Biochemist: The target is a DUF6794 domain-containing protein: MSDEKNTKLPETVDEAVSQILDGMSADDKKSLKNTQKKDLIKFHFGWGMGIRNGFGLWNPDSPLLKSMGEVHPDDASGVIIEAVWKKLQEK

The starting nanobody, numbered sequentially, is: QVQLQESGGGLVQPGGSLRLSCAASGFTLSDYEMRWYRQAPGEEREFVAFINQKSNLINYADSVKGRFTISRDNGKNTLYLQMNSLKPEDTAVYFCVAQRQLSDPSWGQGTQVTVSS

The predicted pose of the binder on its target:
Amino acid sequence: MSDEKNTKLPETVDEAVSQILDGMSADDKKSLKNTQKKDLIKFHFGWGMGIRNGFGLWNPDSPLLKSMGEVHPDDASGVIIEAVWKKLQEK
Amino acid sequence: QVQLQESGGGLVQPGGSLRLSCAASGFTLSDYEMRWYRQAPGEEREFVAFINQKSNLINYADSVKGRFTISRDNGKNTLYLQMNSLKPEDTAVYFCVAQRQLSDPSWGQGTQVTVSS
């Protein structure tokens, strides 16, 4: 691995997506890939809450939150979930 | 079935230390993102600490940063919260929480921490 451990919070959506995908099982990736876009909202309270807490999205000064524009923290996890989902469609 | 059992709570004087444990059964702890939450009587549950599956992403609430350390021991399938420099405002029931992507979180029963002189 390169010169830095990844112990810092991600500062961009792409970094957050990479960290999430790195931790997901093959089965979970397959399940998410097969989920229709309109159904992603079902993850809002479960997985979405974990994203907000894990990436510190409740901090208004979060670089990650700011990288998404003027998005409420509740909606920010949805942006990340959709980005992960979109990444899995690129095949 | 995911099962979580917290322990290590108790009564401690201000400035003291405690180490909470969360024993996991029914799953492999390293497959899950893990968190600690706390709840004082009459209050909403408050995020305390987060550690990802690979232990290479860790986050803390500002109120505990520098005093609390989250860690895991995959050989014992156990999550820890080391709490130093405890204050009366840390008094709460502390909950261990496990989450895989795509699943609802699983919560432990909680362990009481009381910081009082």

Structural biologist: All structures and binding effects here are computed, not measured.

Biochemist: Are tyrosines in place of the nanobody's Phe50 and Pro105 expected to raise or lower affinity?

Structural biologist: They are expected to lower it. Position 50 still rests against target Gly54, while Tyr105 trades target Gly46 for Gly50 and a hydrogen bond to Asn53. These contacts don't explain the loss. The starting design remains the current lead.

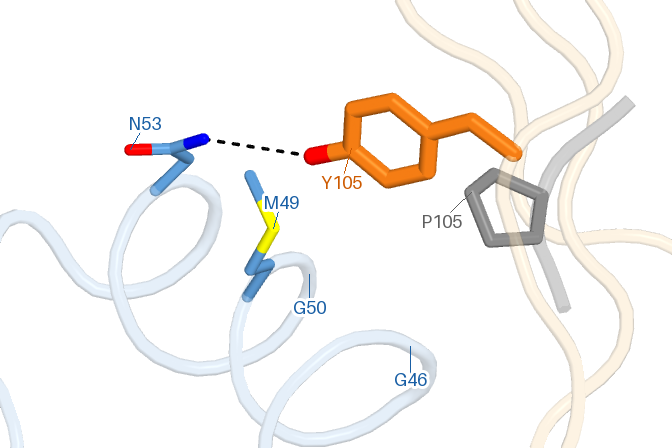
Tyrosine (orange) in place of Pro105 (gray), with target Gly46, Met49, Gly50 and Asn53 (blue). Only one of the repeated predictions is pictured each time, with dashes for its possible hydrogen bonds; the discussion ignores those that don't recur across predictions.

Biochemist: Is the mutant with proline in place of Gln101 and methionine in place of Leu102 better, worse or the same?

Structural biologist: Predicted better, so it becomes the current lead. Both CDR3 positions keep their target partners: Met24 and Trp47 for 101, and Asp28, Ser31, Leu32, Phe43 and Trp47 for 102. Proline may stiffen the loop, or flexible methionine may fit this largely hydrophobic patch better.

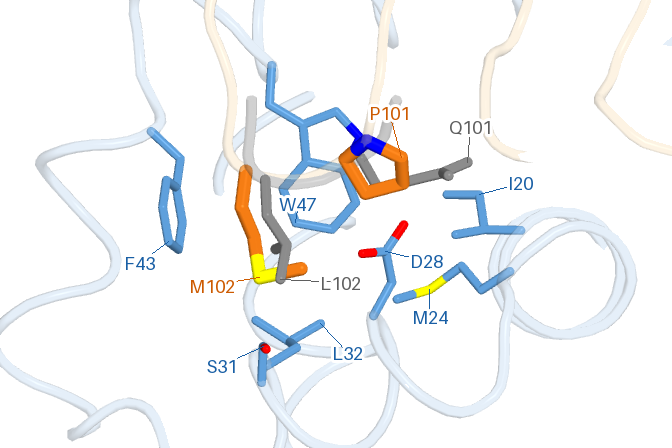
Proline and methionine replacing Gln101 and Leu102, with target Met24, Leu32, Phe43 and Trp47.

Biochemist: Would I regret ordering tryptophan in place of Gln99?

Structural biologist: Probably; predicted binding worsens. This CDR3 glutamine only grazes target Gly46 and Trp47, whereas tryptophan presses against Trp47 and Gly50, perhaps crowding the helix.

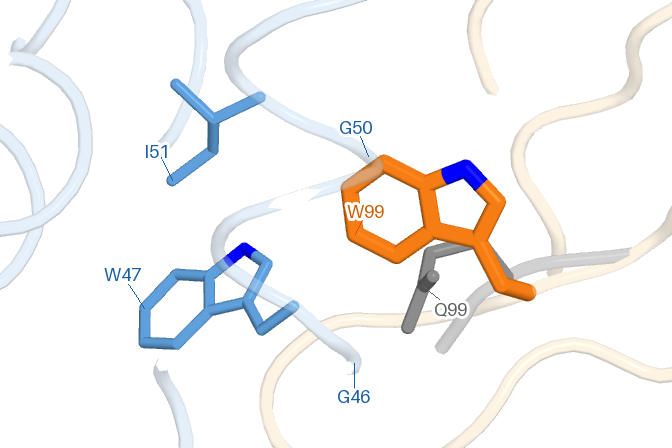
Tryptophan replacing Gln99, with target Gly46, Trp47, Gly50 and Ile51.

Biochemist: Should histidine in place of Lys54, with valine in place of Met102, enhance or reduce affinity?

Structural biologist: A reduction is expected. His54 in CDR2 keeps the hydrogen bond to target Asp22's backbone, but Val102 loses target Ser31. Valine may be too short, though either mutation could be responsible.

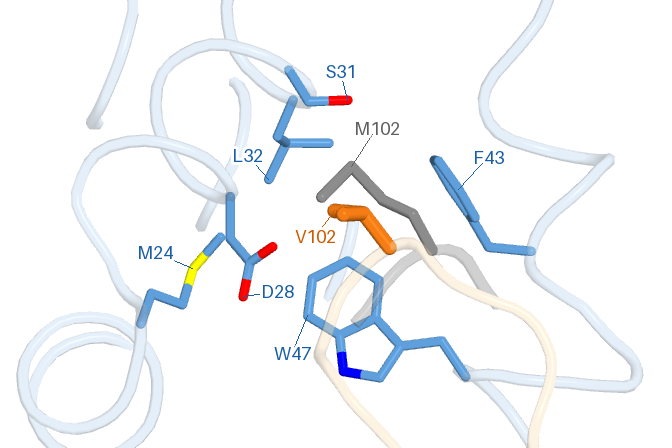
Valine replacing Met102, with target Asp28, Ser31, Leu32, Phe43 and Trp47.

Biochemist: How do asparagine in place of Arg35 and serine in place of Asn59 compare with the current lead?

Structural biologist: Predicted about the same, so neither is kept. Position 35 in CDR1 makes only marginal contact either way. Ser59 in CDR2 exchanges target Leu9 for Gly54 and a hydrogen bond to Asn53's backbone, possibly an even trade.

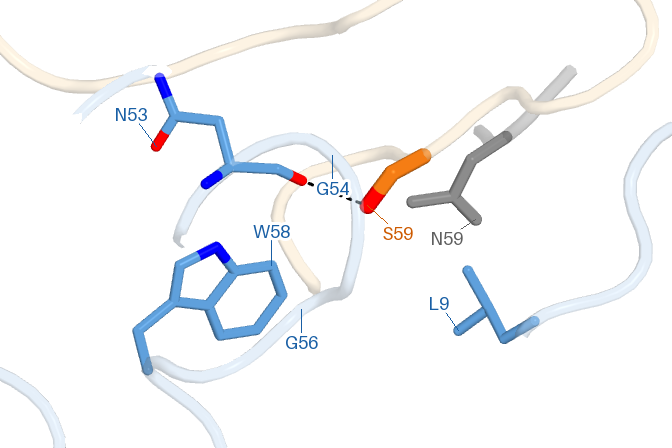
Serine replacing Asn59, with target Leu9, Asn53 and Gly54.

Biochemist: Would I regret glycine in place of Ser55, threonine in place of Asn56 and alanine in place of Pro105?

Structural biologist: Not really; modelled binding is essentially unchanged, and the current lead stays. Before and after, these positions at most brush the target.

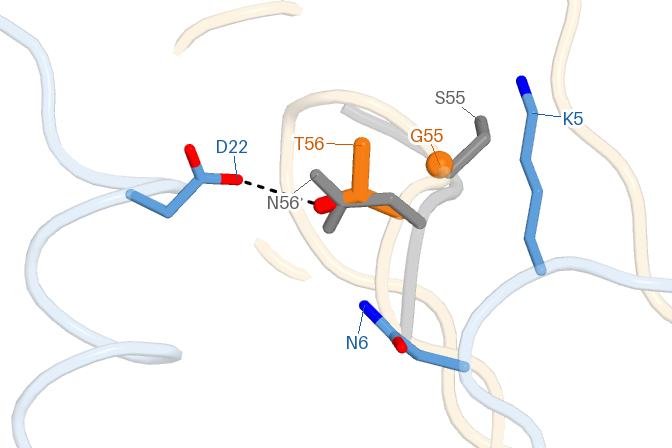
Glycine and threonine replacing Ser55 and Asn56, with target Lys5, Asn6 and Asp22.

Biochemist: Is isoleucine in place of Ser103 expected to strengthen or weaken binding?

Structural biologist: It is expected to do neither. This CDR3 serine skims target Gly46 and Trp47, and isoleucine only skims Trp47, so its hydrophobic surface probably goes unused.

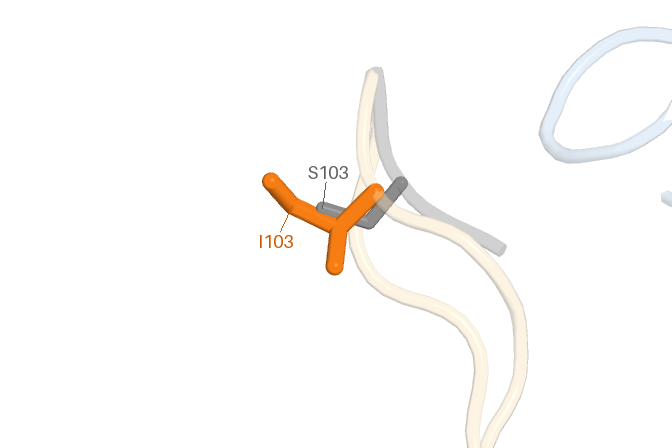
Isoleucine replacing the nanobody's Ser103.

Biochemist: Is methionine in place of Leu57 better, worse or the same?

Structural biologist: Predicted better, and it joins the current lead. This CDR2 position keeps target Gln19 and Phe55 and adds Pro10, plausibly because the unbranched side chain reaches farther.

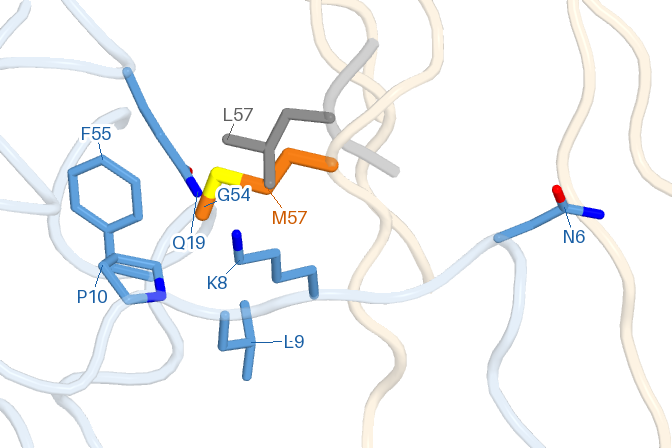
Methionine replacing Leu57, with target Leu9, Pro10, Gln19 and Phe55.

Biochemist: Would I regret ordering aspartate in place of Asn59, tyrosine in place of Arg100 and serine in place of Pro105?

Structural biologist: Probably; predicted binding is far worse. The mutant cannot be placed reliably, so its contacts are unknown. Losing Arg100's salt bridge to target Asp28 may hurt, as may putting a charge where Asn59 meets target Leu9 and Asn53's backbone.

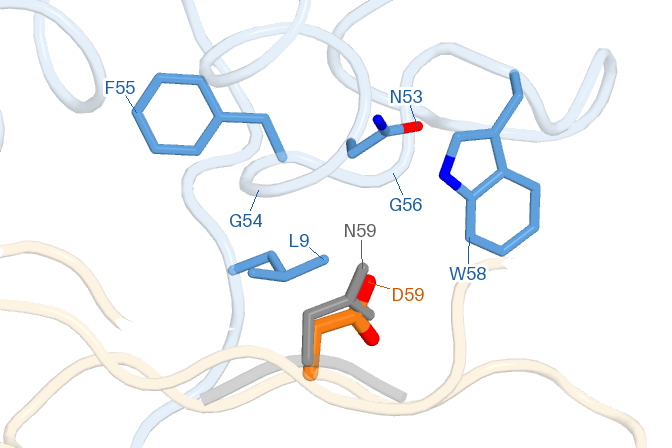
Aspartate replacing Asn59, with target Leu9, Asn53 and Gly54.

Biochemist: Should glycine in place of Arg35, serine in place of Arg100 and asparagine in place of Asp104 raise or lower affinity?

Structural biologist: Lower affinity is expected. Arg35's hydrogen bond to target Gly50's backbone disappears, as does Arg100's salt bridge, and neither replacement makes steady contact. Position 104 stays peripheral, so the arginines seem the likelier loss.

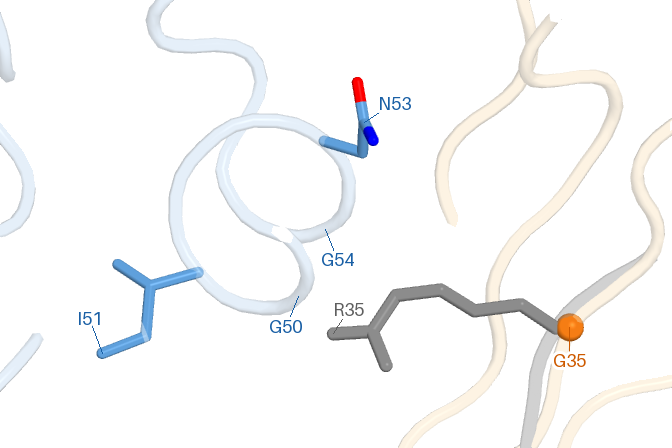
Glycine replacing Arg35, with target Gly50, Ile51, Asn53 and Gly54.

Biochemist: Is tryptophan in place of Glu33 better than the current lead, worse or the same?

Structural biologist: Predicted better, and it is carried forward. This CDR1 glutamate has no stable partner, whereas tryptophan lies against target Ile20, Trp47, Gly50, Ile51 and Phe55. Covering that hydrophobic surface probably outweighs the accompanying loss of nanobody Arg35's hydrogen bond.

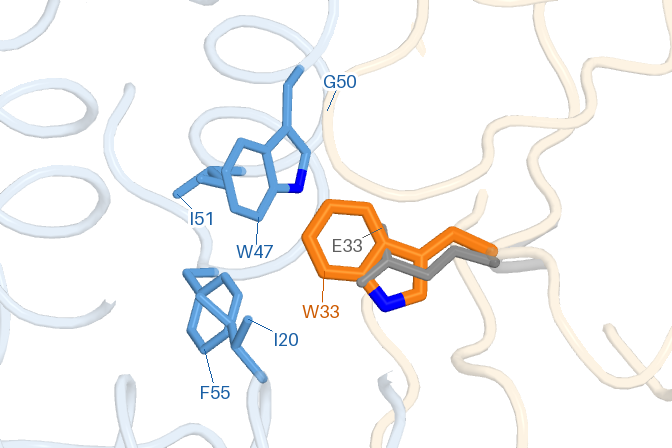
Tryptophan replacing Glu33, with target Ile20, Trp47, Gly50, Ile51 and Phe55.

Biochemist: Would I regret arginine in place of Trp33, valine in place of Asn52 and tyrosine in place of Ser55?

Structural biologist: Probably; computed binding is far worse, with no trustworthy bound arrangement to inspect. Charged arginine presumably suits tryptophan's hydrophobic patch poorly, and valine cannot reproduce Asn52's hydrogen bond to target Gln19.

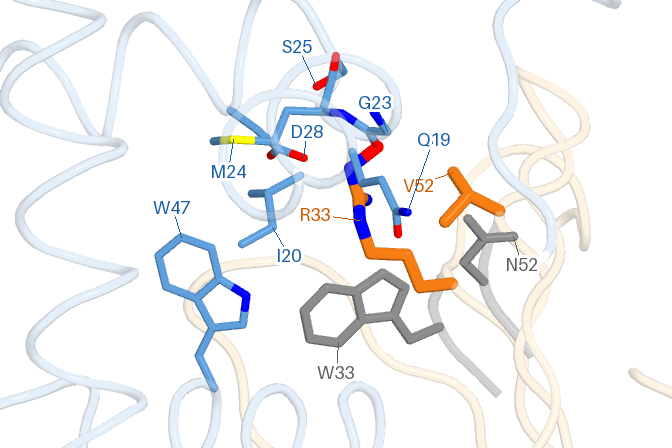
Arginine and valine replacing Trp33 and Asn52, with target Gln19, Ile20 and Trp47.

Biochemist: Should threonine in place of Asn52, with leucines in place of Asn56 and Met102, enhance or reduce affinity?

Structural biologist: A large reduction is expected. Leu102 keeps methionine's partners and Leu56 remains marginal, but Thr52 loses the hydrogen bond to target Gln19. Nanobody Trp33, Phe47 and Met57 also lose contacts, so Asn52 may help seat the interface, though no mutant isolates it.

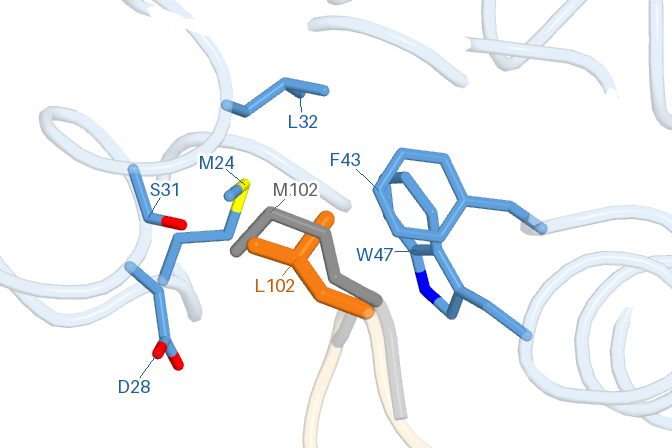
Leucine replacing Met102, with target Asp28, Ser31, Leu32, Phe43 and Trp47.

Biochemist: With isoleucine in place of Phe50, valine in place of Ile58 and glycine in place of Asn59, is binding better, worse or the same?

Structural biologist: Predicted far worse. Ile50 still meets target Gly54 and Val58 gains target Thr7, but Gly59 gives up target Leu9 and Asn53. Nanobody Trp33 also loses target Ile20, Trp47 and Gly50, suggesting that these smaller CDR2 residues unsettle neighboring packing.

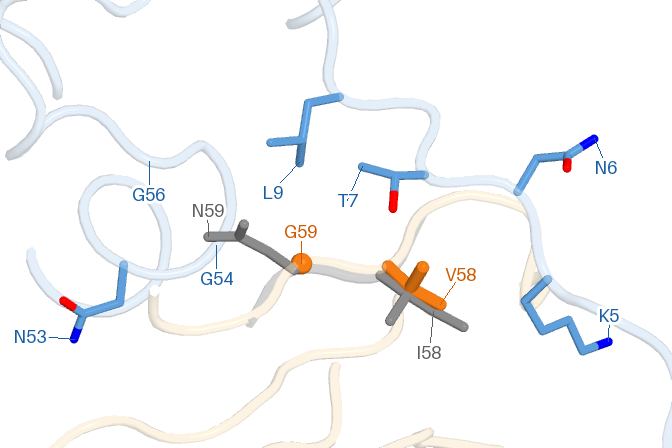
Valine and glycine replacing Ile58 and Asn59, with target Thr7, Leu9 and Asn53.

Biochemist: Would I regret ordering just glycine in place of Ser55?

Structural biologist: Not really; predicted binding is about the same, so serine stays. It has no lasting contact to lose, and glycine merely brushes target Asn6.

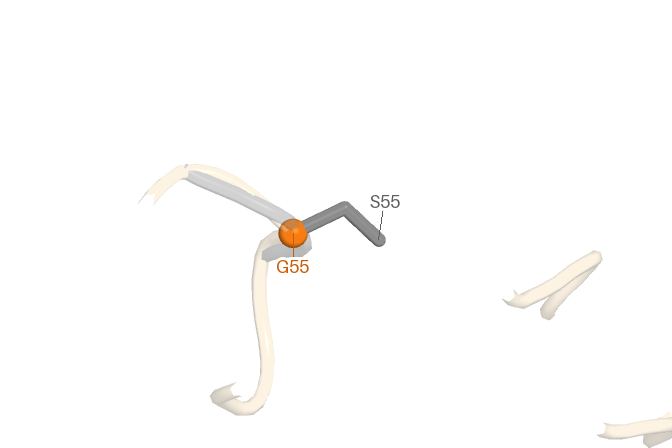
Glycine replacing the nanobody's Ser55.

Biochemist: Are asparagine in place of Arg35, histidine in place of Asn56 and tyrosine in place of Met57 expected to raise or lower affinity?

Structural biologist: They are expected to raise it, and all are kept. Tyr57 retains target Leu9, Pro10 and Gln19, trading Gly54 and Phe55 for Lys8, while Asn35 and His56 make little or no contact. Nanobody Trp33 and Gln53 gain hydrogen bonds to target Gln19 as those to the target backbone at Asp22 and Gly23 disappear. That rearrangement may explain the gain, but no single mutation can be credited.

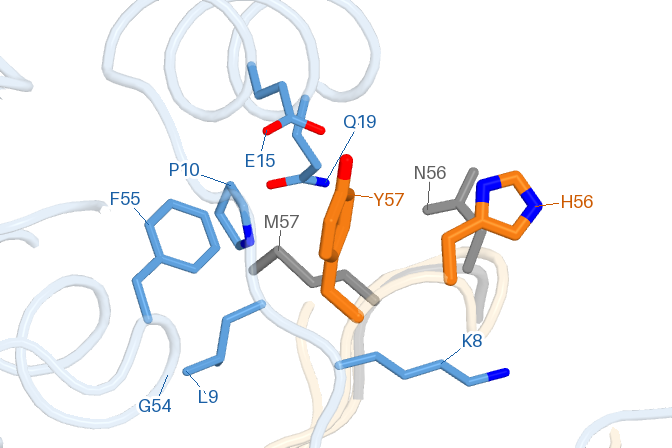
Histidine and tyrosine replacing Asn56 and Met57, with target Lys8, Leu9, Pro10 and Gln19.

Biochemist: Which design is best overall?

Structural biologist: That mutant, which has a confidently modelled interface and is predicted to bind far better than the start. It carries Trp33, Asn35, His56, Tyr57, Pro101 and Met102: QVQLQESGGGLVQPGGSLRLSCAASGFTLSDYWMNWYRQAPGEEREFVAFINQKSHYINYADSVKGRFTISRDNGKNTLYLQMNSLKPEDTAVYFCVAQRPMSDPSWGQGTQVTVSS

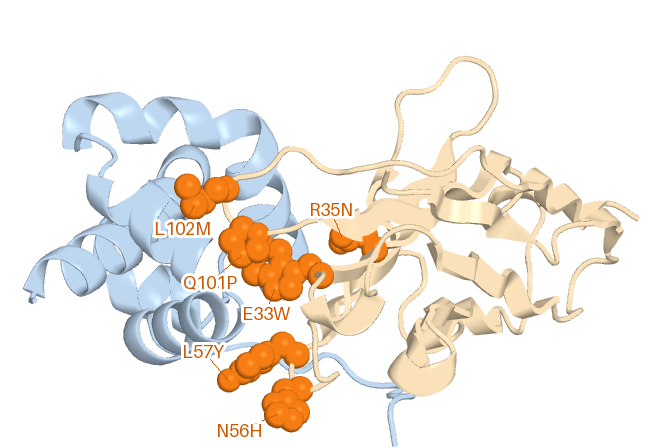
The final complex, target pale blue and nanobody pale orange, with mutated side chains as orange spheres.

Biochemist: So what does this target want from a binder?

Structural biologist: The predictions favor hydrophobic coverage of its helices: tryptophan at 33 against target Ile20, Ile51 and Phe55, and proline and methionine at 101 and 102 around target Trp47. At 57, they favor a side chain that reaches target Pro10, such as methionine or, with its accompanying mutations, tyrosine.

They also favor keeping the nanobody's polar Asn52 and Arg100, the latter paired with target Asp28, and a neutral hydrogen-bonding residue at 59, though that evidence comes from combined mutations. Framework Tyr37 and Phe47 meet target Asn53 but are never varied, while the mutations at nanobody positions 55 and 103 that appear alone make little difference.

The predictions disfavor tryptophan at 99, along with combinations that put arginine at 33, shorten 102 to valine, replace Phe50 or remove those polar anchors.